Side-chain replacements in a minibinder against bacterial NADH-quinone oxidoreductase subunit C

The binder covers a surface of bacterial NADH-quinone oxidoreductase subunit C that runs from a group of strands, across a helical patch, to the neighboring loops. Aromatic and aliphatic side chains make up much of this surface, with charged groups set among them. The binder, an 83-residue helical protein, meets it mainly through its second and third helices. All structures and effects on binding described here come from computation, and none has been measured.

Target sequence: MPEIDTSLLENKLPGFSKEFSGDILEVQDYRGDLTVVLSPKALRKALSFFKTQLSFEILMDIFAMDYSKFEPAPPERFSVIYNLYSLSRKRRVRLKLFLKEDGPEVESVHDLYASANWFEREAWDLFGIQFLGHPHLTRILCHNEFEGHPLRKDYPSDGYQQLRRASASLGL

Starting binder sequence: GSEIEELVKLIKEALERAIERLAEKAKEKKDENSEEGYIIESRLEYAKIILERLEEYRDSESSEEIIELMIPAIFFLIRFIFR

Structure prediction before any mutation:
Amino acid sequence: MPEIDTSLLENKLPGFSKEFSGDILEVQDYRGDLTVVLSPKALRKALSFFKTQLSFEILMDIFAMDYSKFEPAPPERFSVIYNLYSLSRKRRVRLKLFLKEDGPEVESVHDLYASANWFEREAWDLFGIQFLGHPHLTRILCHNEFEGHPLRKDYPSDGYQQLRRASASLGL
Amino acid sequence: GSEIEELVKLIKEALERAIERLAEKAKEKKDENSEEGYIIESRLEYAKIILERLEEYRDSESSEEIIELMIPAIFFLIRFIFR
Repeated sequence: MPEIDTSLLENKLPGFSKEFSGDILEVQDYRGDLTVVLSPKALRKALSFFKTQLSFEILMDIFAMDYSKFEPAPPERFSVIYNLYSLSRKRRVRLKLFLKEDGPEVESVHDLYASANWFEREAWDLFGIQFLGHPHLTRILCHNEFEGHPLRKDYPSDGYQQLRRASASLGL
Repeated sequence: GSEIEELVKLIKEALERAIERLAEKAKEKKDENSEEGYIIESRLEYAKIILERLEEYRDSESSEEIIELMIPAIFFLIRFIFR
């Protein structure tokens, strides 16, 4: 197991390492920007803790990454990243989850942070990450008849479905 | 629709500026071979897709469709500002 910097965690996220010791897989610090790699099953409990115990009021962003061409290769092909901000503490934190390549999925948090409703649809539309329990997980950018997920690294740049031809694929 | 057209123009211009800045950052980070550079490249690709979709709807007669497309553009720009 890689060493977890519990001093750094306790300084920036008081009580978090104690509460989630078995679910924290890695802690990264890039020039003062803290990233916690977390077991996907702990996401909802961790976000609830951040919101209620650590005053992270704002979910600024959810985005996905496809690491299939990144070196060195991470543990899984996909990640979903949650950028959180605390206004009262003037502190940000990034949560990162690695997801299985076959059927990447994670529980929706739209009920914890209202902005997640939109951000989860965006990640699904562009990367094909399923957000379990989302009330309306439909495309926001790509046409509904669009096949595939254009920000995946194996998506053809001049592929079968250019952004402008979705209606033709329906036989219209 | 001249008010909607003006707003679309402003959003396209903001996206173009964001694309320029992201391209500059991607160049800087290429020498570092870092995950942050990889994330910046992914965001750059996303901004280009949004811009292309907005250009596509310039030929559309539906105001509802272009307004719906402006939402992801606005959310992208807000997040770009706060990074």

Each step makes replacements in the reference, meaning the best design so far, and is compared with it. The starting binder is the first reference. Replacements always refer to binder positions.

Step 1. S34A with E35D is predicted to be harmful. In helix 2 of the binder, E35 hydrogen-bonds to target Y67, lies against Y67 and F70, and forms a salt bridge with K96. The shorter aspartate keeps the salt bridge but exchanges the aromatic contacts for one with target M65. A34, in the preceding loop, settles against target F70, while binder Y38 loses its packing on target Y67, K69 and F70. A looser hold on this target loop may explain the loss, although the two replacements are not separated. Neither is kept.

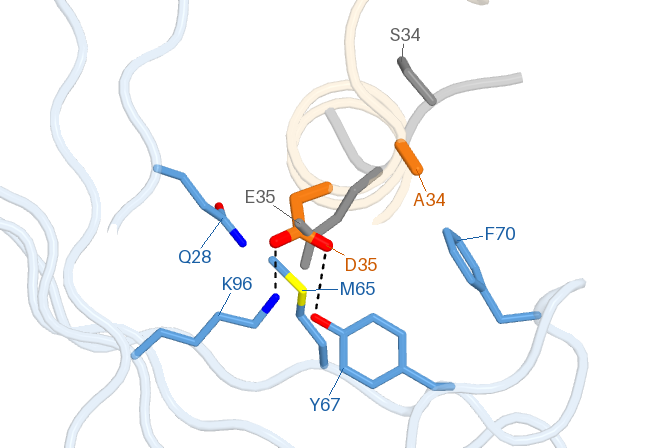
E35D and S34A near target M65, Y67, F70 and K96, with old side chains in gray, new ones in orange and target residues in blue. In every panel, a dashed line is a polar contact in that particular model; the text counts only contacts that most of the models share.

Step 2. The binder carrying E32D and E36F is predicted to bind more weakly and is set aside. Position 32, in helix 1, goes from having no stable contact to grazing target Y30. In helix 2, E36 forms a salt bridge with target R94, whereas phenylalanine finds no lasting partner. Removal of that charge pair is the likelier cause.

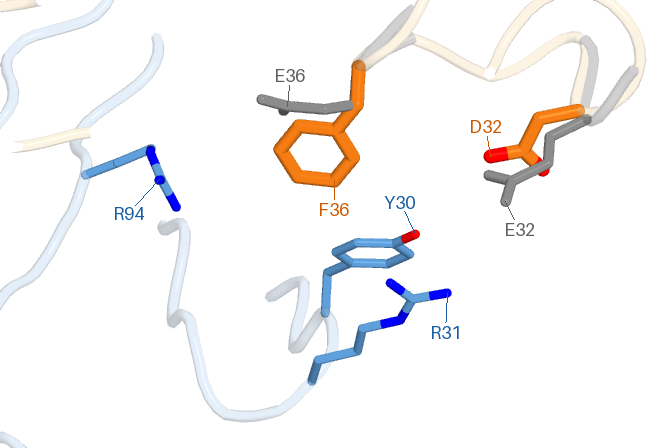
E32D and E36F with target Y30, R31 and R94.

Step 3. R43M and I49V, both in helix 2, produce a large predicted loss. Binder R43 pairs with target D61 and rests on F63, and the uncharged methionine keeps neither contact. Binder I49 sits against a hydrophobic patch of target L141, P150, L151 and L163, which the smaller valine only skims. Binder P72 also comes away from target W118. Either the missing salt bridge or the underfilled patch could be responsible, and the reference stands.

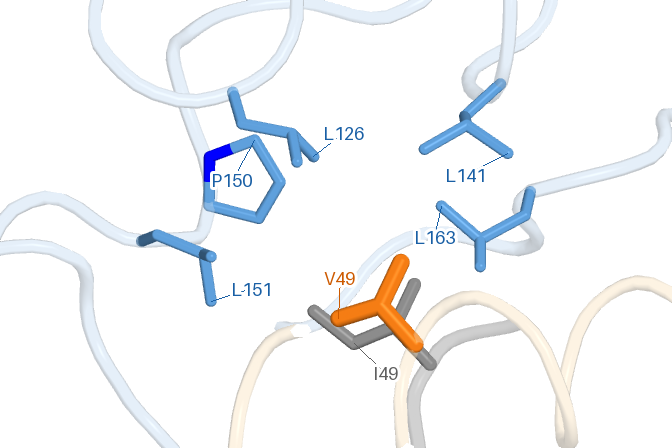
I49V beside target L126, L141, P150, L151 and L163.

Step 4. F75W together with F82W, in helix 3, is predicted to be harmless but brings no advantage. Binder F75 lies on target W118, and tryptophan extends this contact to F119. At position 82, a glancing approach to target M60 and R92 becomes packing against M60 and Y85. There appears to be room for larger rings, but the added contact does not translate into a predicted gain, and the pair is not retained.

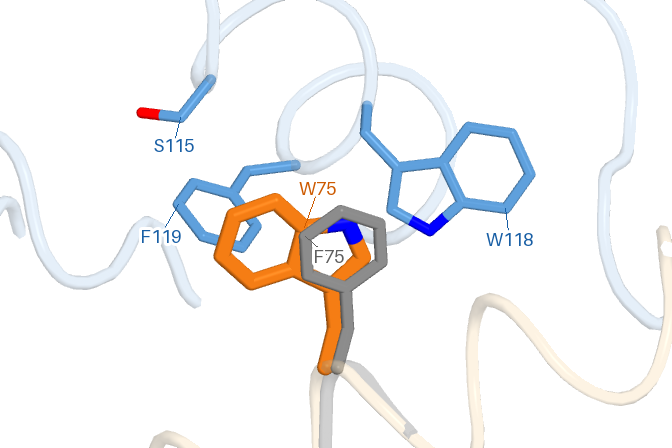
F75W with target S115, W118 and F119.

Step 5. The combination of I39M and F75M is predicted to be advantageous. In helix 2, M39 covers target F63 and M65, as isoleucine does. In helix 3, M75 reaches both target W118 and F119, where phenylalanine meets only W118. Binder S42 shifts from target M65 to F63, and binder R53 gains packing and a hydrogen bond with target H143. Flexible, unbranched methionines may fit these nonpolar surfaces more closely. Reaching F119 is probably not the whole explanation, since tryptophan does so in step 4 without benefit. The pair shares the credit, and this design becomes the reference.

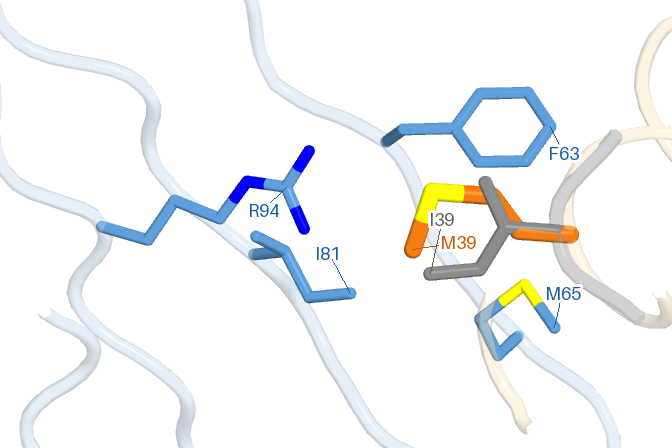
I39M among target F63, M65, I81 and R94.

Step 6. K29I with Y38L is predicted to be tolerated, leaving the reference in place. Position 29, in helix 1, has no persistent target contact in either design. Y38, in helix 2, spreads over target M65, D66, Y67, K69, F70 and K153 and hydrogen-bonds to the D66 backbone. Leucine retains only M65, Y67 and F70, while binder N33 gains contact with target E71 and binder E35 with M65. The nonpolar part of the tyrosine's contact may be the part that matters most.

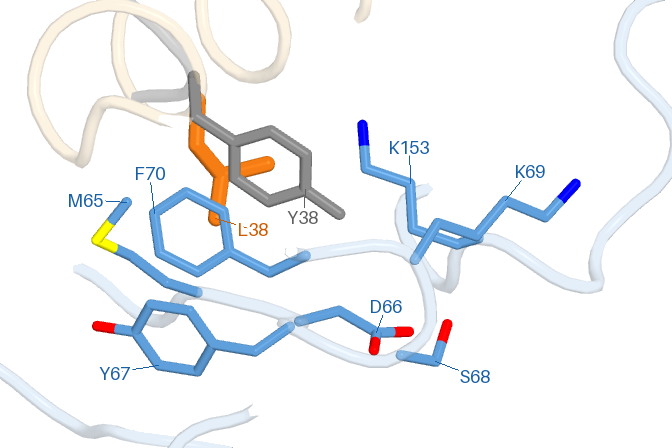
Y38L against target M65, D66, Y67, K69, F70 and K153.

Step 7. S42T and E56K, both in helix 2, leave predicted binding essentially unchanged. Threonine, larger by a methyl group, keeps the serine's contact with target F63 and adds M65. Binder E56 only brushes target H143 in this reference, and lysine makes no stable contact, so the charge reversal seems to have little to disrupt. Neither replacement is carried forward.

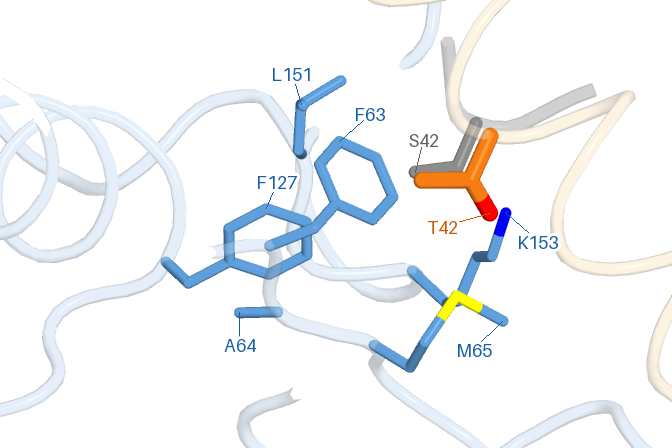
S42T near target F63, M65, F127 and L151.

Step 8. Pairing S42T with E52R is predicted to be harmless, with no gain. This time T42 touches target F63 and F127. Farther along helix 2, E52 has no regular partner, whereas the longer arginine reaches target Y160. These extra contacts apparently contribute little, and the reference is unchanged.

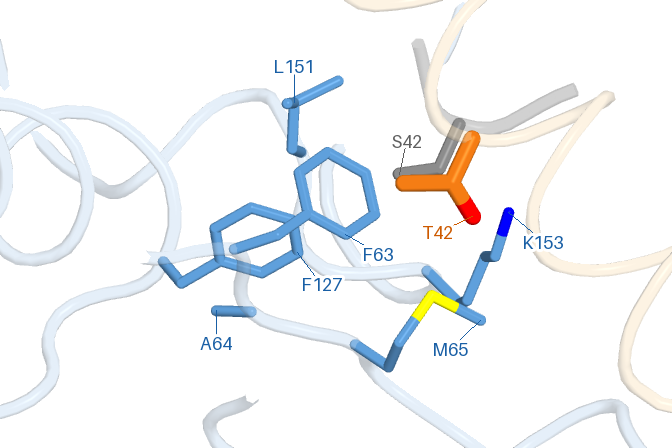
S42T with target F63, A64, M65 and F127.

Step 9. With E13R and I49L, the binder is predicted to bind more tightly. Position 13, in helix 1, makes no lasting contact as either residue. L49 stays on target P150 and L151 but gives up the isoleucine's contact with L141. Nearby, binder E52 and R53 come to rest on target L163, and R53 also on R164, while R53 leaves target H143 and binder Y46 leaves L141. Leucine branches farther from the backbone than isoleucine and may let this end of helix 2 seat better, although a charge effect from R13 cannot be excluded. Both replacements enter the new reference.

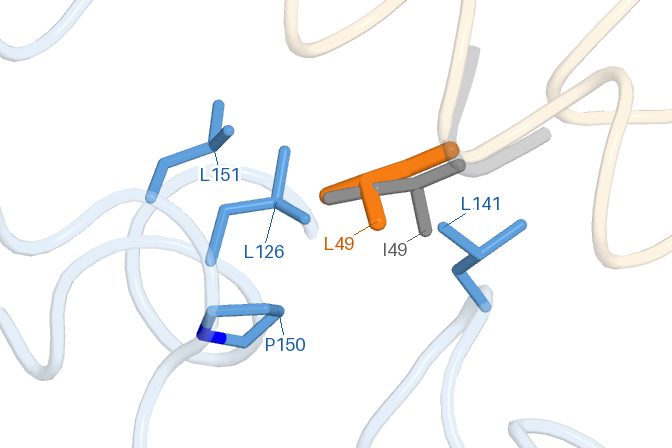
I49L beside target L126, L141, P150 and L151.

Step 10. Y38L combined with S42T gives neither a predicted gain nor a predicted loss. Leucine again holds target M65, Y67 and F70 while shedding the tyrosine's other contacts, which now include backbone hydrogen bonds to both D66 and K69. T42 adds target F127 to F63, binder E35 gains target M65, and binder E56 slips off target L163. The result agrees with the earlier tolerance of each replacement, and neither is adopted.

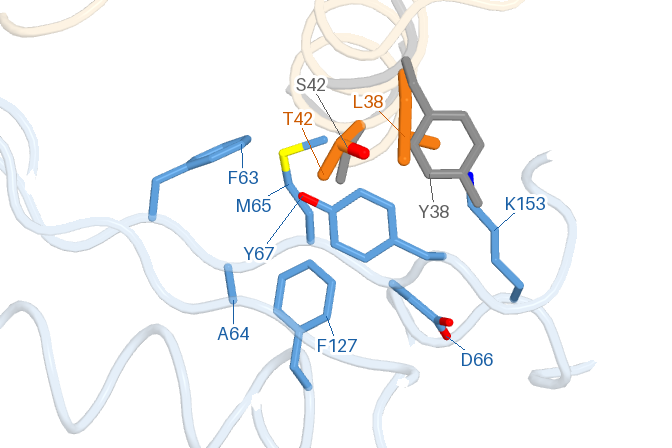
Y38L and S42T with target F63, M65, D66, Y67, F127 and K153.

Step 11. L15I with E45D is predicted to be tolerated, without improving on the reference. Position 15, in helix 1, has no stable target contact before or after. In helix 2, E45 grazes target L151, and aspartate grazes L151 and K153. Conservative changes at positions so little engaged would be expected to have little effect.

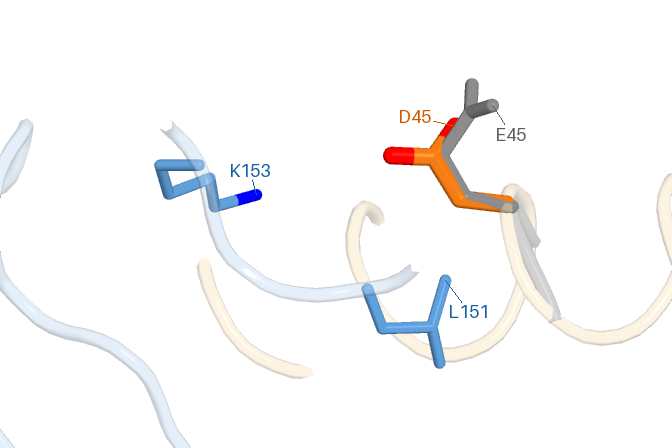
E45D near target L151 and K153.

Step 12. E52M and R58Q make no appreciable difference to predicted binding and are not kept. Methionine lies on target L163 just as glutamate does. In the loop after helix 2, glutamine preserves the packing of binder R58 against target R164 while removing a close approach of like charges. Both changes look chemically reasonable, yet neither the more nonpolar contact nor the relief of repulsion shows as a benefit in this pair.

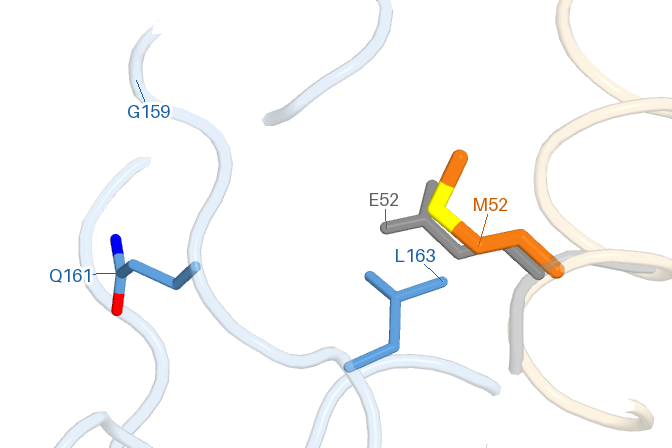
E52M with target G159, Q161 and L163.

Step 13. Y38L with R53K is predicted to be harmless, and the reference stays. L38 keeps to target M65, Y67 and F70. In helix 2, K53 reproduces the arginine's hydrogen bond to the backbone of target L141 and its packing on L141, L163 and R164, which suggests that either long, basic side chain serves. Elsewhere, binder E45 and Y46 gain packing, while binder E36, L49 and E56 lose some contact, with no evident net effect.

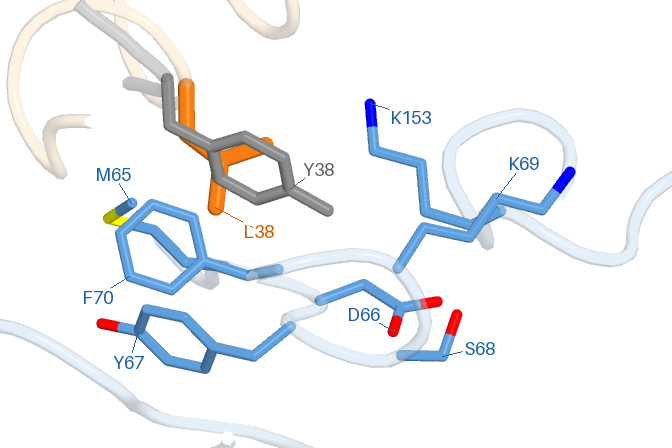
Y38L beside target M65, D66, Y67, K69, F70 and K153.

Step 14. E45N with R79K is predicted to be damaging, so both are discarded. N45 only grazes target L151, like the glutamate it replaces. In helix 3, K79 keeps the arginine's salt bridges to target D61 and E122 and its packing on D61 and F119. Binder L49 gains target Y160, and binder Y38 loses packing on target D66. These contacts do not readily explain the loss. Arginine's broad guanidinium group may span the two carboxylates better, but the loss of negative charge at position 45 could also contribute.

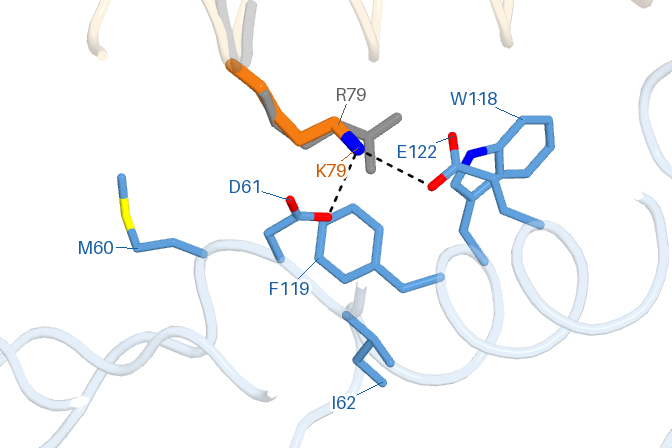
R79K with target D61, W118, F119 and E122.

Step 15. For Y38N with L49V, the outcome is a large predicted loss. The small, polar N38 retains only target F70 out of the tyrosine's broad contact. V49 touches target L141 but leaves P150 and L151, and binder E56 loses its packing on target L163 and its hydrogen bonds to the backbone of L163 and R164. Asparagine probably cannot supply the nonpolar cover that leucine preserves at position 38, and valine at 49 now features in both large losses. Neither is tested alone, and neither is kept.

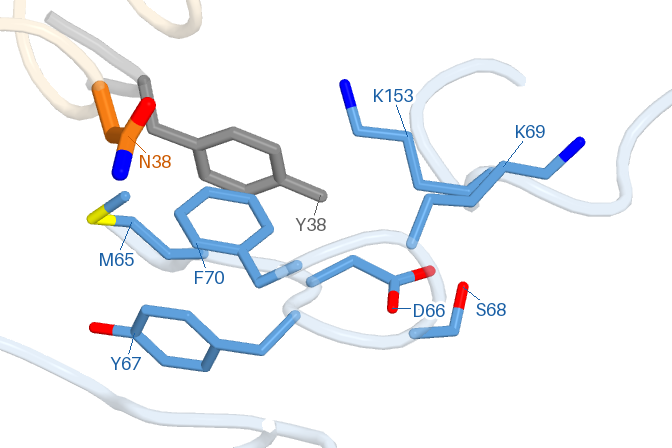
Y38N against target M65, D66, Y67, K69, F70 and K153.

The best design overall is the reference established in step 9, carrying E13R, I39M, I49L and F75M. It is predicted to bind much more tightly than the starting binder, and its interface is modelled with confidence.

Final binder sequence: GSEIEELVKLIKRALERAIERLAEKAKEKKDENSEEGYMIESRLEYAKLILERLEEYRDSESSEEIIELMIPAIMFLIRFIFR

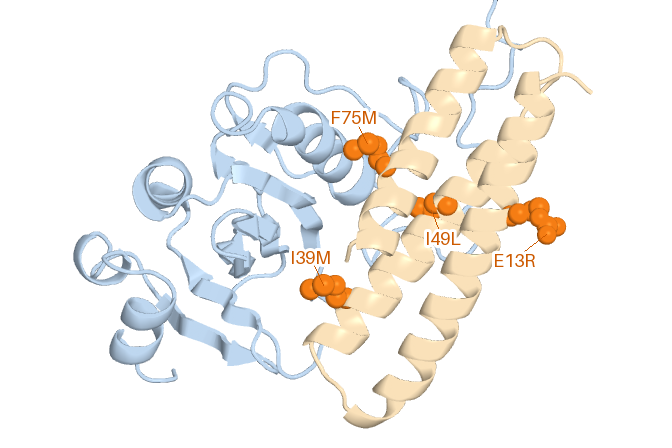
The final complex, with the target in pale blue, the binder in pale orange and side chains that differ from the start as orange spheres.

The predictions favor a binder that lays well-fitting nonpolar side chains along this surface: methionine at 39 on target F63 and M65, leucine at 49 on target P150 and L151, and methionine at 75 on target W118 and F119. Binder position 38 accepts tyrosine or leucine over target M65, Y67 and F70. Binder Y46, hydrogen-bonded to target E122, and binder I71 and P72, on target W118, also carry the modelled interface but are never varied.

Among charged groups, the predictions favor binder glutamates at 35 and 36 facing target K96 and R94, arginine at 43 facing target D61, and arginine at 79 between target D61 and E122. Arginine or lysine serves at binder position 53, against the target L141 backbone, while positions 42 and 52 accept the alternatives tried. Because replacements come in pairs, each preference is an inference. On that basis, the changes to avoid are valine at 49, a small polar residue at 38, shortening of E35, removal of the charge at 36 or 43, and possibly lysine at 79. Extra contact alone does not ensure a predicted gain.